# Binding around an exposed tyrosine on YbeY

A tyrosine projects from a helix of the bacterial endoribonuclease YbeY, between a pair of leucines and an open strand edge. YbeY is our target, and the binder is a 65-residue miniprotein that meets this site with a helix and a small sheet. All structures and binding outcomes here come from computation, not experiment.

Target sequence: MDIYFHNRQRRYSVDMAEFETDCRSVADALTKLFGADKKRQGEHEALCQGELSCVLVSNKRIAELNGLYRGIDKATDVLSFSLDMKDEEGWQLGELYISVERAAAQAEEYGHSLRREMAFLFAHGLLHILGFDHETPAQEKVMFGYQNKILDEVGIKR

Starting binder: RRSRVPIILEIFELTKEAKKKEGAYKEEKEGNTIYQYLKLPDGDILIIIFNPHKDHRKVKLYKKQ

Structure prediction before any mutation:
Amino acid sequence: MDIYFHNRQRRYSVDMAEFETDCRSVADALTKLFGADKKRQGEHEALCQGELSCVLVSNKRIAELNGLYRGIDKATDVLSFSLDMKDEEGWQLGELYISVERAAAQAEEYGHSLRREMAFLFAHGLLHILGFDHETPAQEKVMFGYQNKILDEVGIKR
Amino acid sequence: RRSRVPIILEIFELTKEAKKKEGAYKEEKEGNTIYQYLKLPDGDILIIIFNPHKDHRKVKLYKKQ
Repeated sequence: MDIYFHNRQRRYSVDMAEFETDCRSVADALTKLFGADKKRQGEHEALCQGELSCVLVSNKRIAELNGLYRGIDKATDVLSFSLDMKDEEGWQLGELYISVERAAAQAEEYGHSLRREMAFLFAHGLLHILGFDHETPAQEKVMFGYQNKILDEVGIKR
Repeated sequence: RRSRVPIILEIFELTKEAKKKEGAYKEEKEGNTIYQYLKLPDGDILIIIFNPHKDHRKVKLYKKQ
């Protein structure tokens, strides 16, 4: 998977080299996991061949994105957009928008590192782009199960 | 590799322009699902599909024939 990173916020200092490495490790681990699962071959193909953009934004910017589409003027931690567009330049799976400010606040609240929280939000958004959801308790267990398993496997500290 | 504005940020600006009371924006609701239709300058139609209580959006592009 090709992942393109854009840091569009300046409020928090982010170790982008570390974050990009963590995100690629998460994607690689998920690729291996789904590659071994006959029921996940569609998701595996997307992970092997697809492109993804990950954009770090402020609370203000992510609230604008959220508010424009719904009139809900609330900041959130991550917004994901499925594009699923194939053309001569590649297969664009989608784009993730992560609020670093919200991630930092959540990391403190949950008692773990910003590094862990950022990687968790990336994994969360990637799974949504692949078609996962958490509308029911069963779906929630599956989705968060994958997220936690992958983060533990790649060794990103809690 | 992109050195430019990601596609959703470009769509965001186009949506703001379309909402200024031109015939280029339409919104429909079906249950909890919102459908936003944008008519792009080249005649293509962009559809954004989401539930407002979730953090996920689907984007569909329909080329003008």

Each trial changes the baseline, meaning the best binder so far, and only an improvement is carried forward. Changed residues always belong to the binder, and the residues they touch belong to the target.

## The sheet face and the helix beside it

Trial 1 changes Arg1 to Thr, Phe50 to His and Asp55 to Arg. Arg1 grazes target Tyr4, and Phe50 rests on Tyr69 and Arg70. Asp55 hydrogen-bonds to target Ser80 and His128 but lies near the similarly charged Asp77. The result is predicted to be on par with the baseline. Arg55 forms a salt bridge with Asp77, while His50 loses Arg70 and binder Val59 loses Phe81, so gains and losses may cancel.

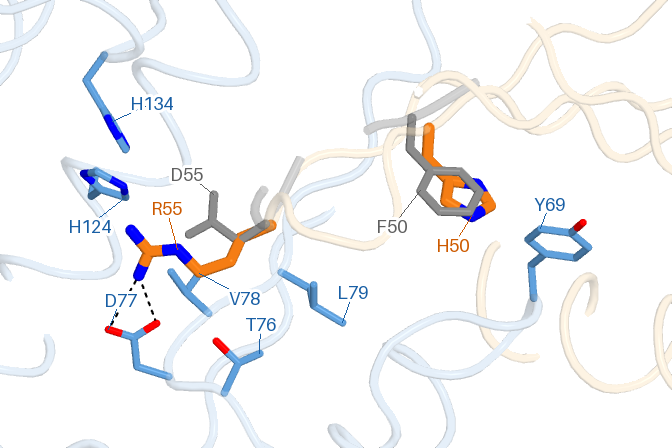
Asp55 to Arg and Phe50 to His near target Tyr69, Asp77 and His124, with old side chains gray, new ones orange and target residues blue. Dashes in these pictures mark polar contacts in a single prediction; some don't hold up in repeat predictions, and the text doesn't count them.

Trial 2 changes Pro6 to Asn, Ile8 to Phe and Phe50 to Asp. Pro6 lies against target His6 and Val55, Ile8 against Phe81, Glu95 and Tyr97, and Phe50 against Tyr69 and Arg70. The prediction classes this mutant as affinity-reducing. The binder cannot be placed reliably, so contacts offer no explanation.

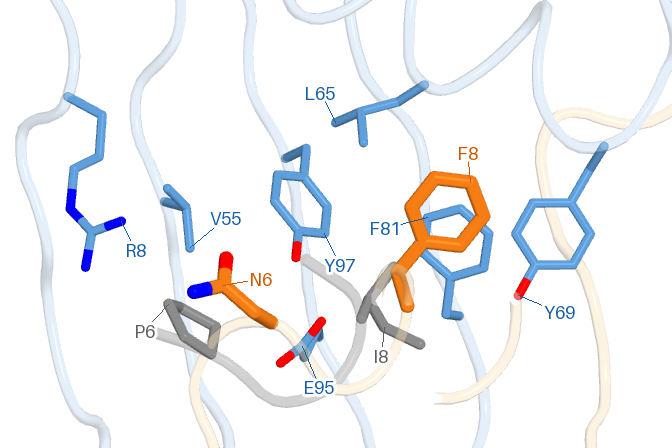
Ile8 to Phe and Pro6 to Asn, with target Val55, Phe81, Glu95 and Tyr97.

Trial 3 changes Thr15 to Val, where the binder's helix touches target Leu68. With valine present, the binder's grip is expected to hold. Val15 reaches Tyr69 as well, but binder Lys54 loses its salt bridges to Asp133 and Glu135, perhaps offsetting the added packing.

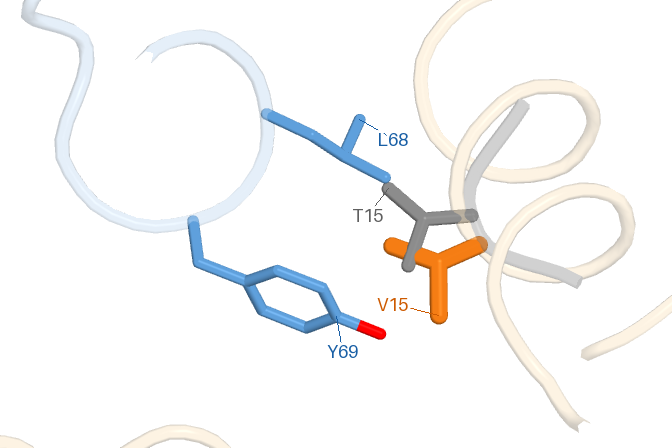
Thr15 to Val beside target Leu68 and Tyr69.

Trial 4 changes Ile7 to Thr, Phe50 to Thr and Lys63 to Pro. Ile7 touches target Leu83 and bonds through its backbone to Glu95, Phe50 covers Tyr69 and Arg70, and Lys63 has no lasting partner. After these changes, the binder is predicted to bind more loosely. Both threonines only skim the target, and binder Pro6 and Leu9 lose packing. A smaller, more polar residue at position 7 may unsettle the start of the helix, though that change is not isolated.

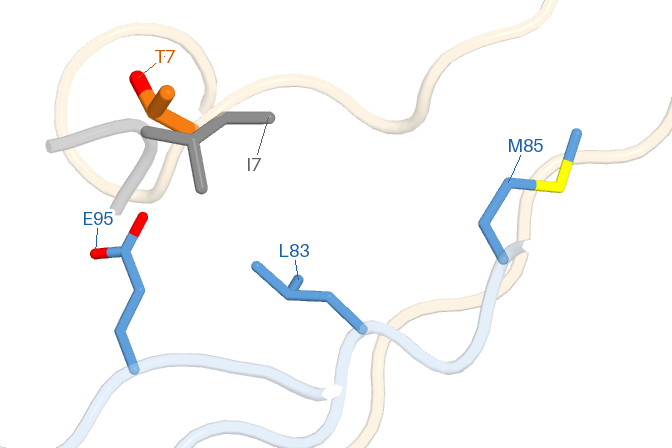
Ile7 to Thr, with target Leu83, Met85 and Glu95.

Trial 5 changes Ile8 to Val, Leu9 to Val and Arg57 to Asn. Ile8 sits among target Phe81, Glu95 and Tyr97, and Leu9 touches Leu65 and Tyr97. Arg57 pairs with the target's strand and hydrogen-bonds to Asn66. The modelled binder may well bind less avidly. Val8 keeps its partners, but Val9 hardly reaches the target and the Asn66 bond disappears, suggesting that the shorter side chains leave gaps.

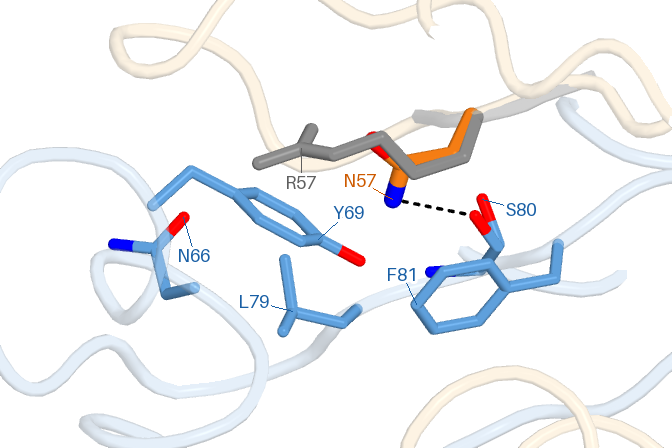
Arg57 to Asn, with target Asn66, Ser80 and Phe81.

Trial 6 changes Ile8 to Ala, Ile34 to Thr and Phe50 to Arg. Ile8 occupies the patch around target Phe81, Ile34 brushes Arg70, and Phe50 meets Tyr69 and Arg70. The prediction is a poorer binder than the baseline. Ala8 stops packing against Glu95, Arg50 lies on Leu68 and Tyr69, and binder Thr15 and Ile48 lose their packing. Lost nonpolar bulk and a positive charge near target Arg70 could both contribute.

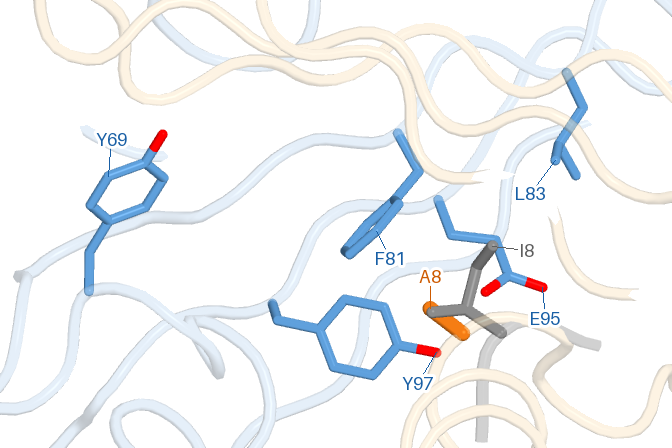
Ile8 to Ala among target Phe81, Glu95 and Tyr97.

Trial 7 changes Phe50 to Thr alone, replacing the ring that lies on target Tyr69 and Arg70. Its computed class is affinity-neutral. Thr50 keeps both partners and hydrogen-bonds to the Tyr69 backbone. The ring therefore seems dispensable, and this change alone does not account for trial 4.

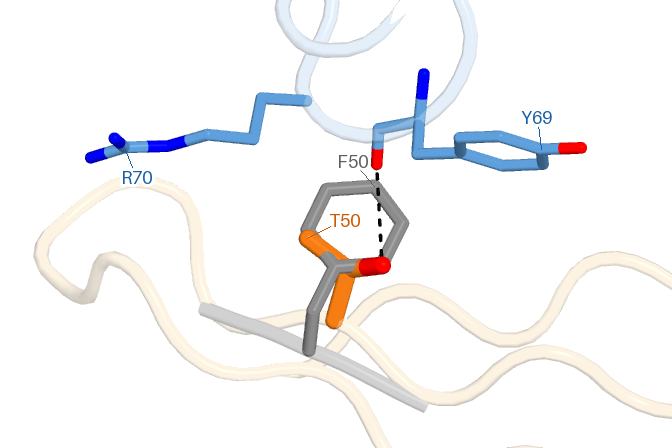
Phe50 to Thr beside target Tyr69 and Arg70.

Trial 8 changes Ile11 to Leu, at a helix position that only grazes target Tyr69. Given this swap, the predicted hold stays the same. Leucine is just as peripheral, which probably explains the tolerance. Nearby, Tyr69 gains packing from binder Thr15 and loses it from Gln36.

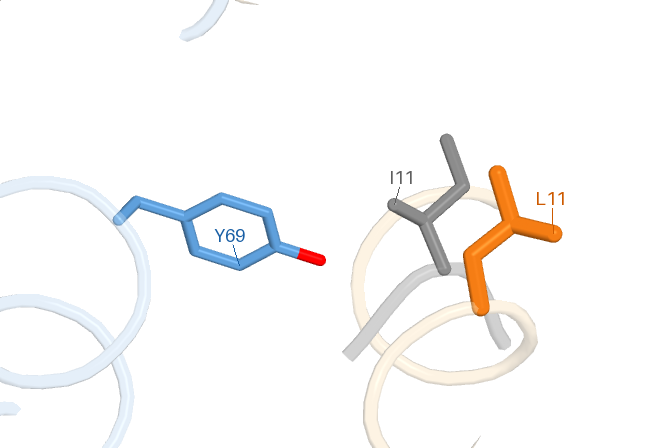
Ile11 to Leu near target Tyr69.

## The strand edge and the start of the helix

Trial 9 changes Ile48 to Leu, Asp55 to Asn and Arg57 to Val. Ile48 touches target Tyr69, Asp55 sits near Asp77, and Arg57 bonds to Asn66 while lying on Phe81. After these changes, the binder is predicted to bind tighter, and all three enter the baseline.

Asn55 removes the like-charge pairing and hydrogen-bonds to target Arg70, Thr76 and the Val78 backbone. Val57, whose branched shape suits a strand, keeps Phe81 and the backbone bonds to Ser80 and Ser82. Leu48 stays on Tyr69. Replacing repulsion with hydrogen bonds is a plausible reason, but no single change can take the credit.

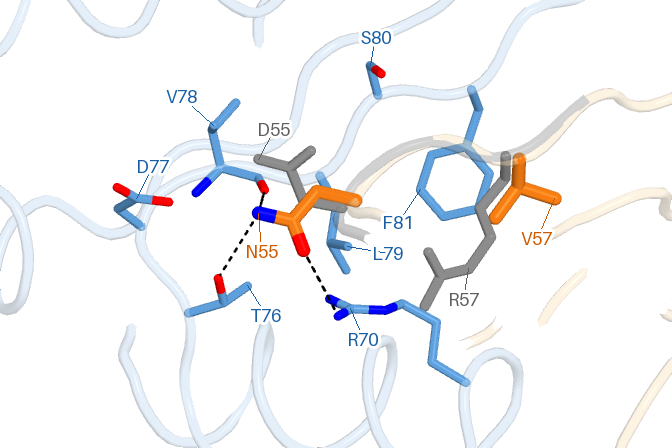
Asp55 to Asn and Arg57 to Val, with target Arg70, Thr76, Asp77, Ser80 and Phe81.

Trial 10 changes Leu9 to Met. In the new baseline, Leu9 rests on target Tyr97. With methionine, the modelled binder may well bind just as before. Met9 trades Tyr97 for Arg61 and Leu65, apparently an even exchange for a flexible nonpolar chain.

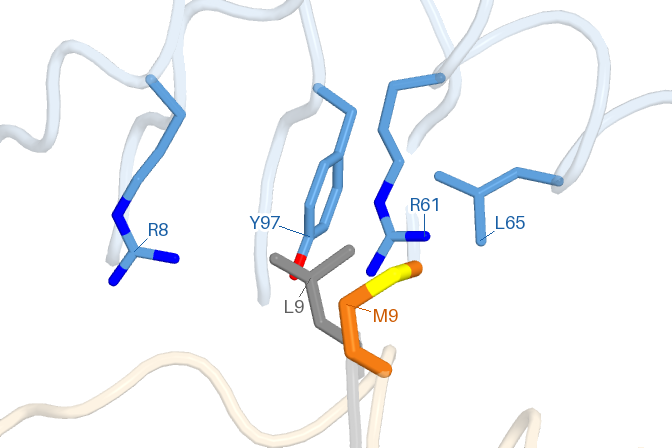
Leu9 to Met, with target Arg61, Leu65 and Tyr97.

Trial 11 changes Arg4 to Gly, Val5 to Tyr and Ile8 to Gln. Arg4 contacts target Tyr4 and His6, Val5 skims His6 and Glu95, and Ile8 lies among Phe81, Glu95 and Tyr97. This is predicted to be a far poorer binder than the baseline. Gln8 keeps those neighbors and bonds to Tyr69, but Gly4 loses Tyr4, and binder Pro52, Lys54 and Asn55 all lose hydrogen bonds to Arg70. Placing an amide between aromatic rings may be costly, as may the loop's weakened attachment.

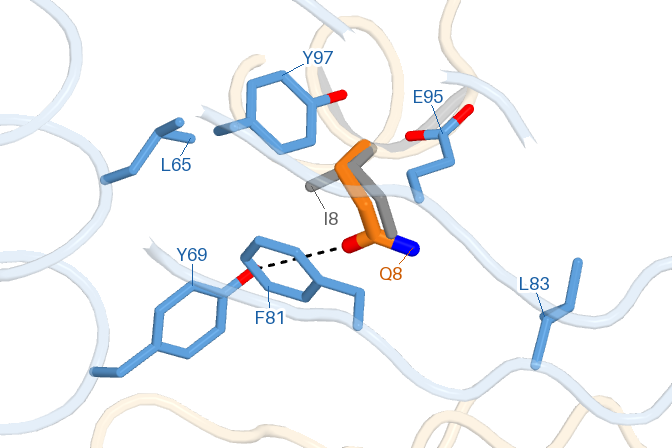
Ile8 to Gln among target Tyr69, Phe81, Glu95 and Tyr97.

Trial 12 changes Arg2 to Ile, His56 to Phe and Val59 to Met. Arg2 has no stable contact, and Val59 touches target Phe81 and Leu83. His56 hydrogen-bonds to Ser80 and Ser82 while lying against His128 and Ile129. The mutant is computed to be affinity-reducing. Ile2 stays free and Met59 keeps its partners, whereas Phe56 loses both serine bonds and Ile129. A phenyl ring lacks histidine's hydrogen-bonding nitrogens, making it the likeliest cause among the three.

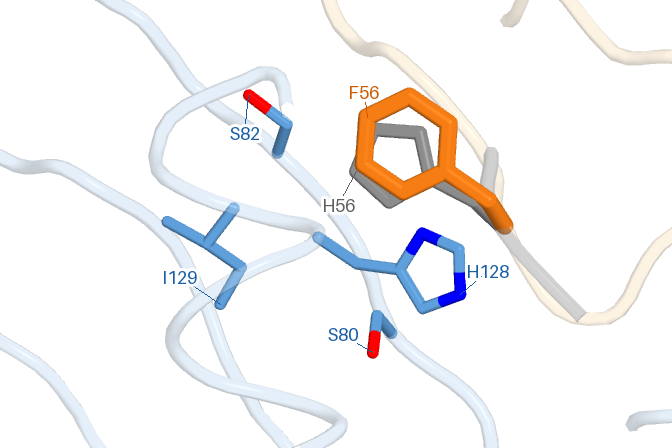
His56 to Phe, with target Ser80, Ser82, His128 and Ile129.

## The helix face and the N-terminal loop

Trial 13 changes Ile7 to Phe, Leu9 to His and Lys19 to Ala. The old side chains touch target Leu83, Tyr97 and Leu68, respectively. With these changes present, the hold is expected to loosen greatly. Phe7 only brushes Glu95, His9 turns to Arg61 and Leu65, and Ala19 loses contact. Binder Phe12 and Thr15 also lose packing, suggesting that the whole helix sits less well.

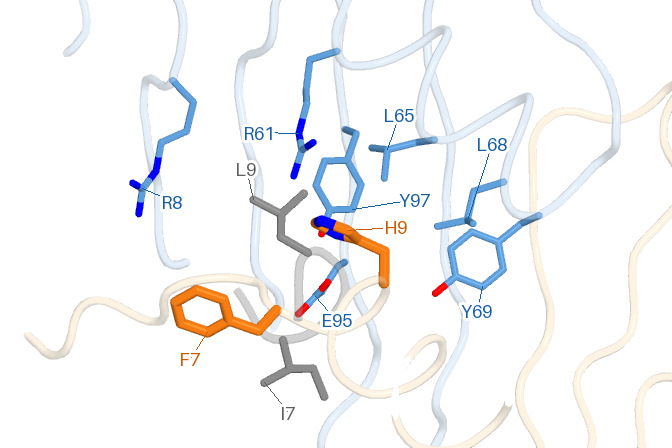
Leu9 to His and Ile7 to Phe, with target Arg61, Leu65, Glu95 and Tyr97.

Trial 14 changes Arg2 to Phe, Thr15 to Met and Pro52 to Tyr. Arg2 is free, Thr15 touches target Leu68 and Tyr69, and Pro52 meets Arg70. Afterward, the binder is predicted to bind as before. Phe2 grazes Gln92, Met15 keeps its packing but loses a hydrogen bond to Tyr69, and Tyr52 reaches Ile72 while retaining the backbone bond to Arg70. These positions appear to have room for larger residues.

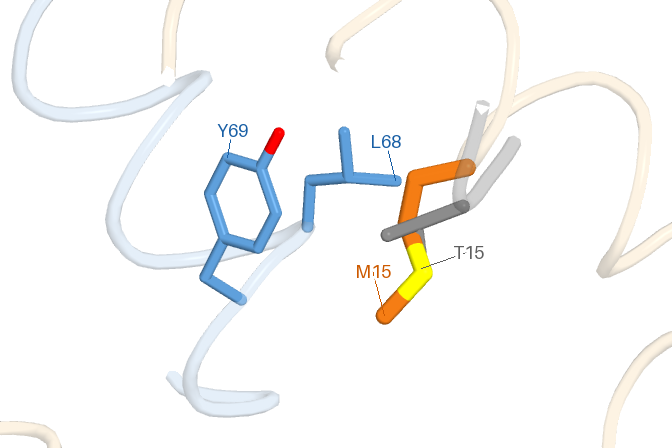
Thr15 to Met beside target Leu68 and Tyr69.

Trial 15 changes Arg4 to Tyr, Pro6 to Tyr and Val59 to Gly. Arg4 contacts target Tyr4 and His6, Pro6 lies on His6 and Val55, and Val59 covers Phe81 and Leu83. The modelled binder may well bind far less avidly. Neither new tyrosine finds a lasting partner, and Gly59 keeps only its backbone bond to Ser82. Losing packing in both loop and strand probably explains the size of the drop.

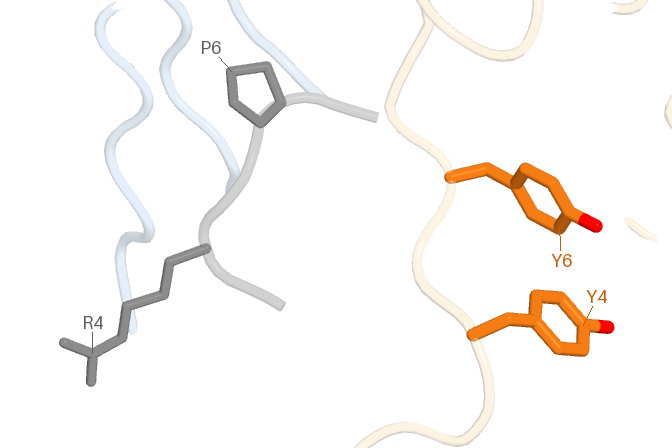
Arg4 to Tyr and Pro6 to Tyr, with the old binder laid onto the new pose and no target residue near enough to draw.

Trial 16 changes Arg2 to Lys, Phe12 to Ile and Lys19 to Ala. Arg2 is unengaged, Phe12 spans target Glu64, Leu65 and Leu68, and Lys19 touches Leu68. A poorer binder than the baseline is predicted. Lys2 picks up target Tyr4, but neither Ile12 nor Ala19 holds a contact. Both may be too short to reach the target's helix.

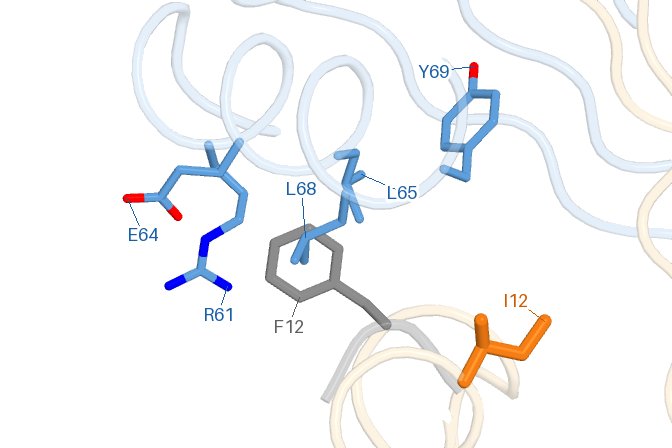
Phe12 to Ile, with target Glu64, Leu65 and Leu68.

Trial 17 changes Arg2 to Phe, Pro6 to Met and Ile7 to Lys. Arg2 has no partner, Pro6 touches target His6 and Val55, and Ile7 contacts Leu83 and Glu95. The predicted class is affinity-neutral. Phe2 stays free, while Met6 and Lys7 preserve the old contacts and add others, including target Arg8 and Met85, respectively. Lysine's flexible hydrocarbon stem may supply packing that short threonine and rigid phenylalanine do not.

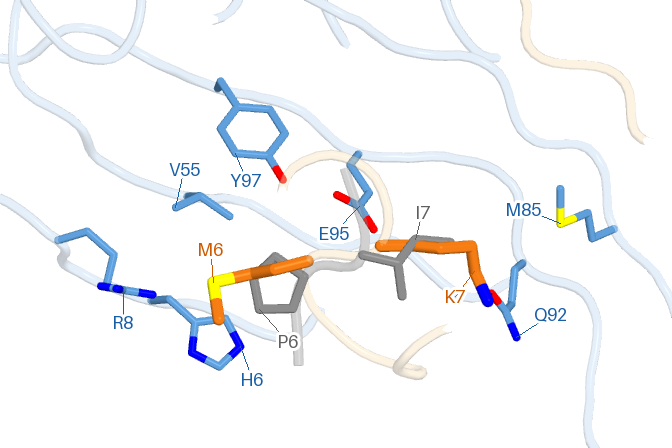
Pro6 to Met and Ile7 to Lys, with target His6, Val55, Met85 and Gln92.

## Around the target's Arg70

Trial 18 changes His53 to Ser, at a loop position that just brushes target Arg70. With serine in place, the grip is expected to hold steady. Ser53 is equally marginal, so this side chain probably matters little, even though binder Pro52 stops packing against Arg70.

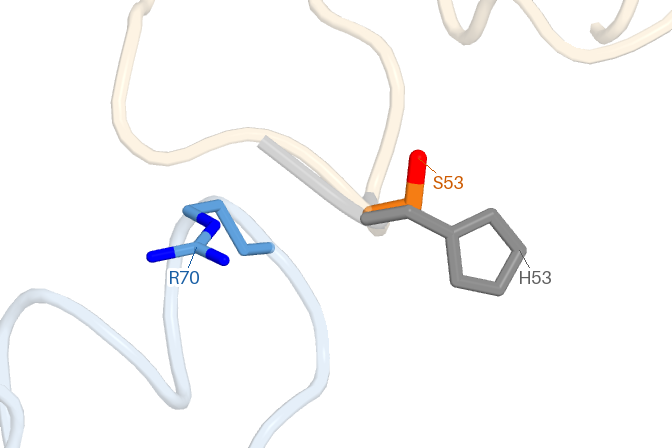
His53 to Ser near target Arg70.

Trial 19 changes Phe50 to Val, where the ring lies against target Tyr69 and Arg70. After this change, the binder is predicted to bind far tighter, and it becomes the baseline. Val50 touches only Arg70. Elsewhere, binder Ile8 gains a backbone bond to Tyr69, Ile7 reaches Met85, and Arg4 trades Tyr4 for a salt bridge with Glu89.

Removing the ring may let the binder settle better around Tyr69. Size cannot be the whole reason, because similarly shaped threonine is neutral in trial 7. Valine's nonpolar character or the different baseline could account for the contrast.

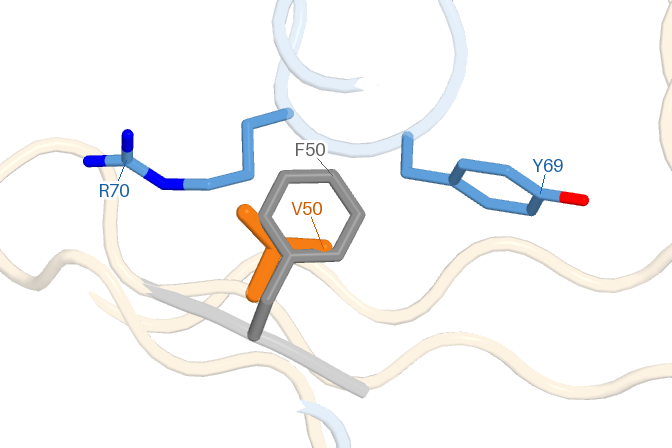
Phe50 to Val beside target Tyr69 and Arg70.

## The whole interface

The best design combines Ile48 to Leu, Phe50 to Val, Asp55 to Asn and Arg57 to Val, and it is predicted to bind far better than the start.

Final binder: RRSRVPIILEIFELTKEAKKKEGAYKEEKEGNTIYQYLKLPDGDILILIVNPHKNHVKVKLYKKQ

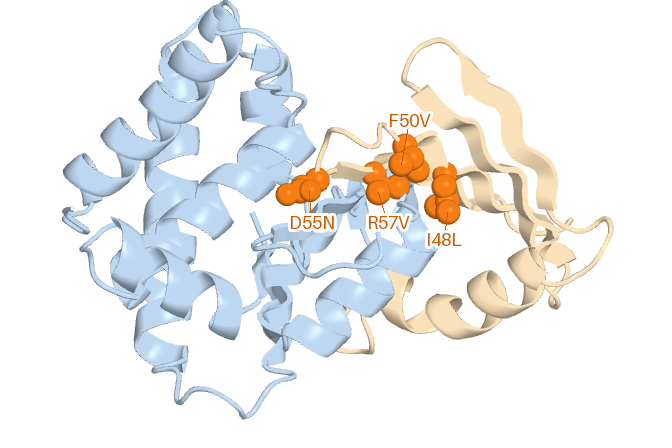
The final complex, with the target pale blue, the binder pale orange and the side chains that differ from the start as orange spheres.

The predictions favor a binder helix with a substantial nonpolar face: Ile8 against target Phe81 and Tyr97, leucine or methionine at position 9, and Phe12 across Leu65 and Leu68, supported by Lys19. Binder positions 6 and 7 accept methionine and lysine together, with their packing preserved.

Along the target's strand, they favor backbone pairing with Ser80 and Ser82, a neutral hydrogen-bonding residue at binder position 55, histidine at 56, and compact nonpolar residues at 57 and 59. Beside target Tyr69 and Arg70, they favor valine at binder position 50, the only gain traced to a single change.

They disfavor shrinking Ile8 or making it polar, shortening the helix residues that reach target Leu68, removing the hydrogen bonds of His56, stripping the side chain from position 59, and placing a charge at 50. Each of these cautions comes from combined changes, so each is an inference.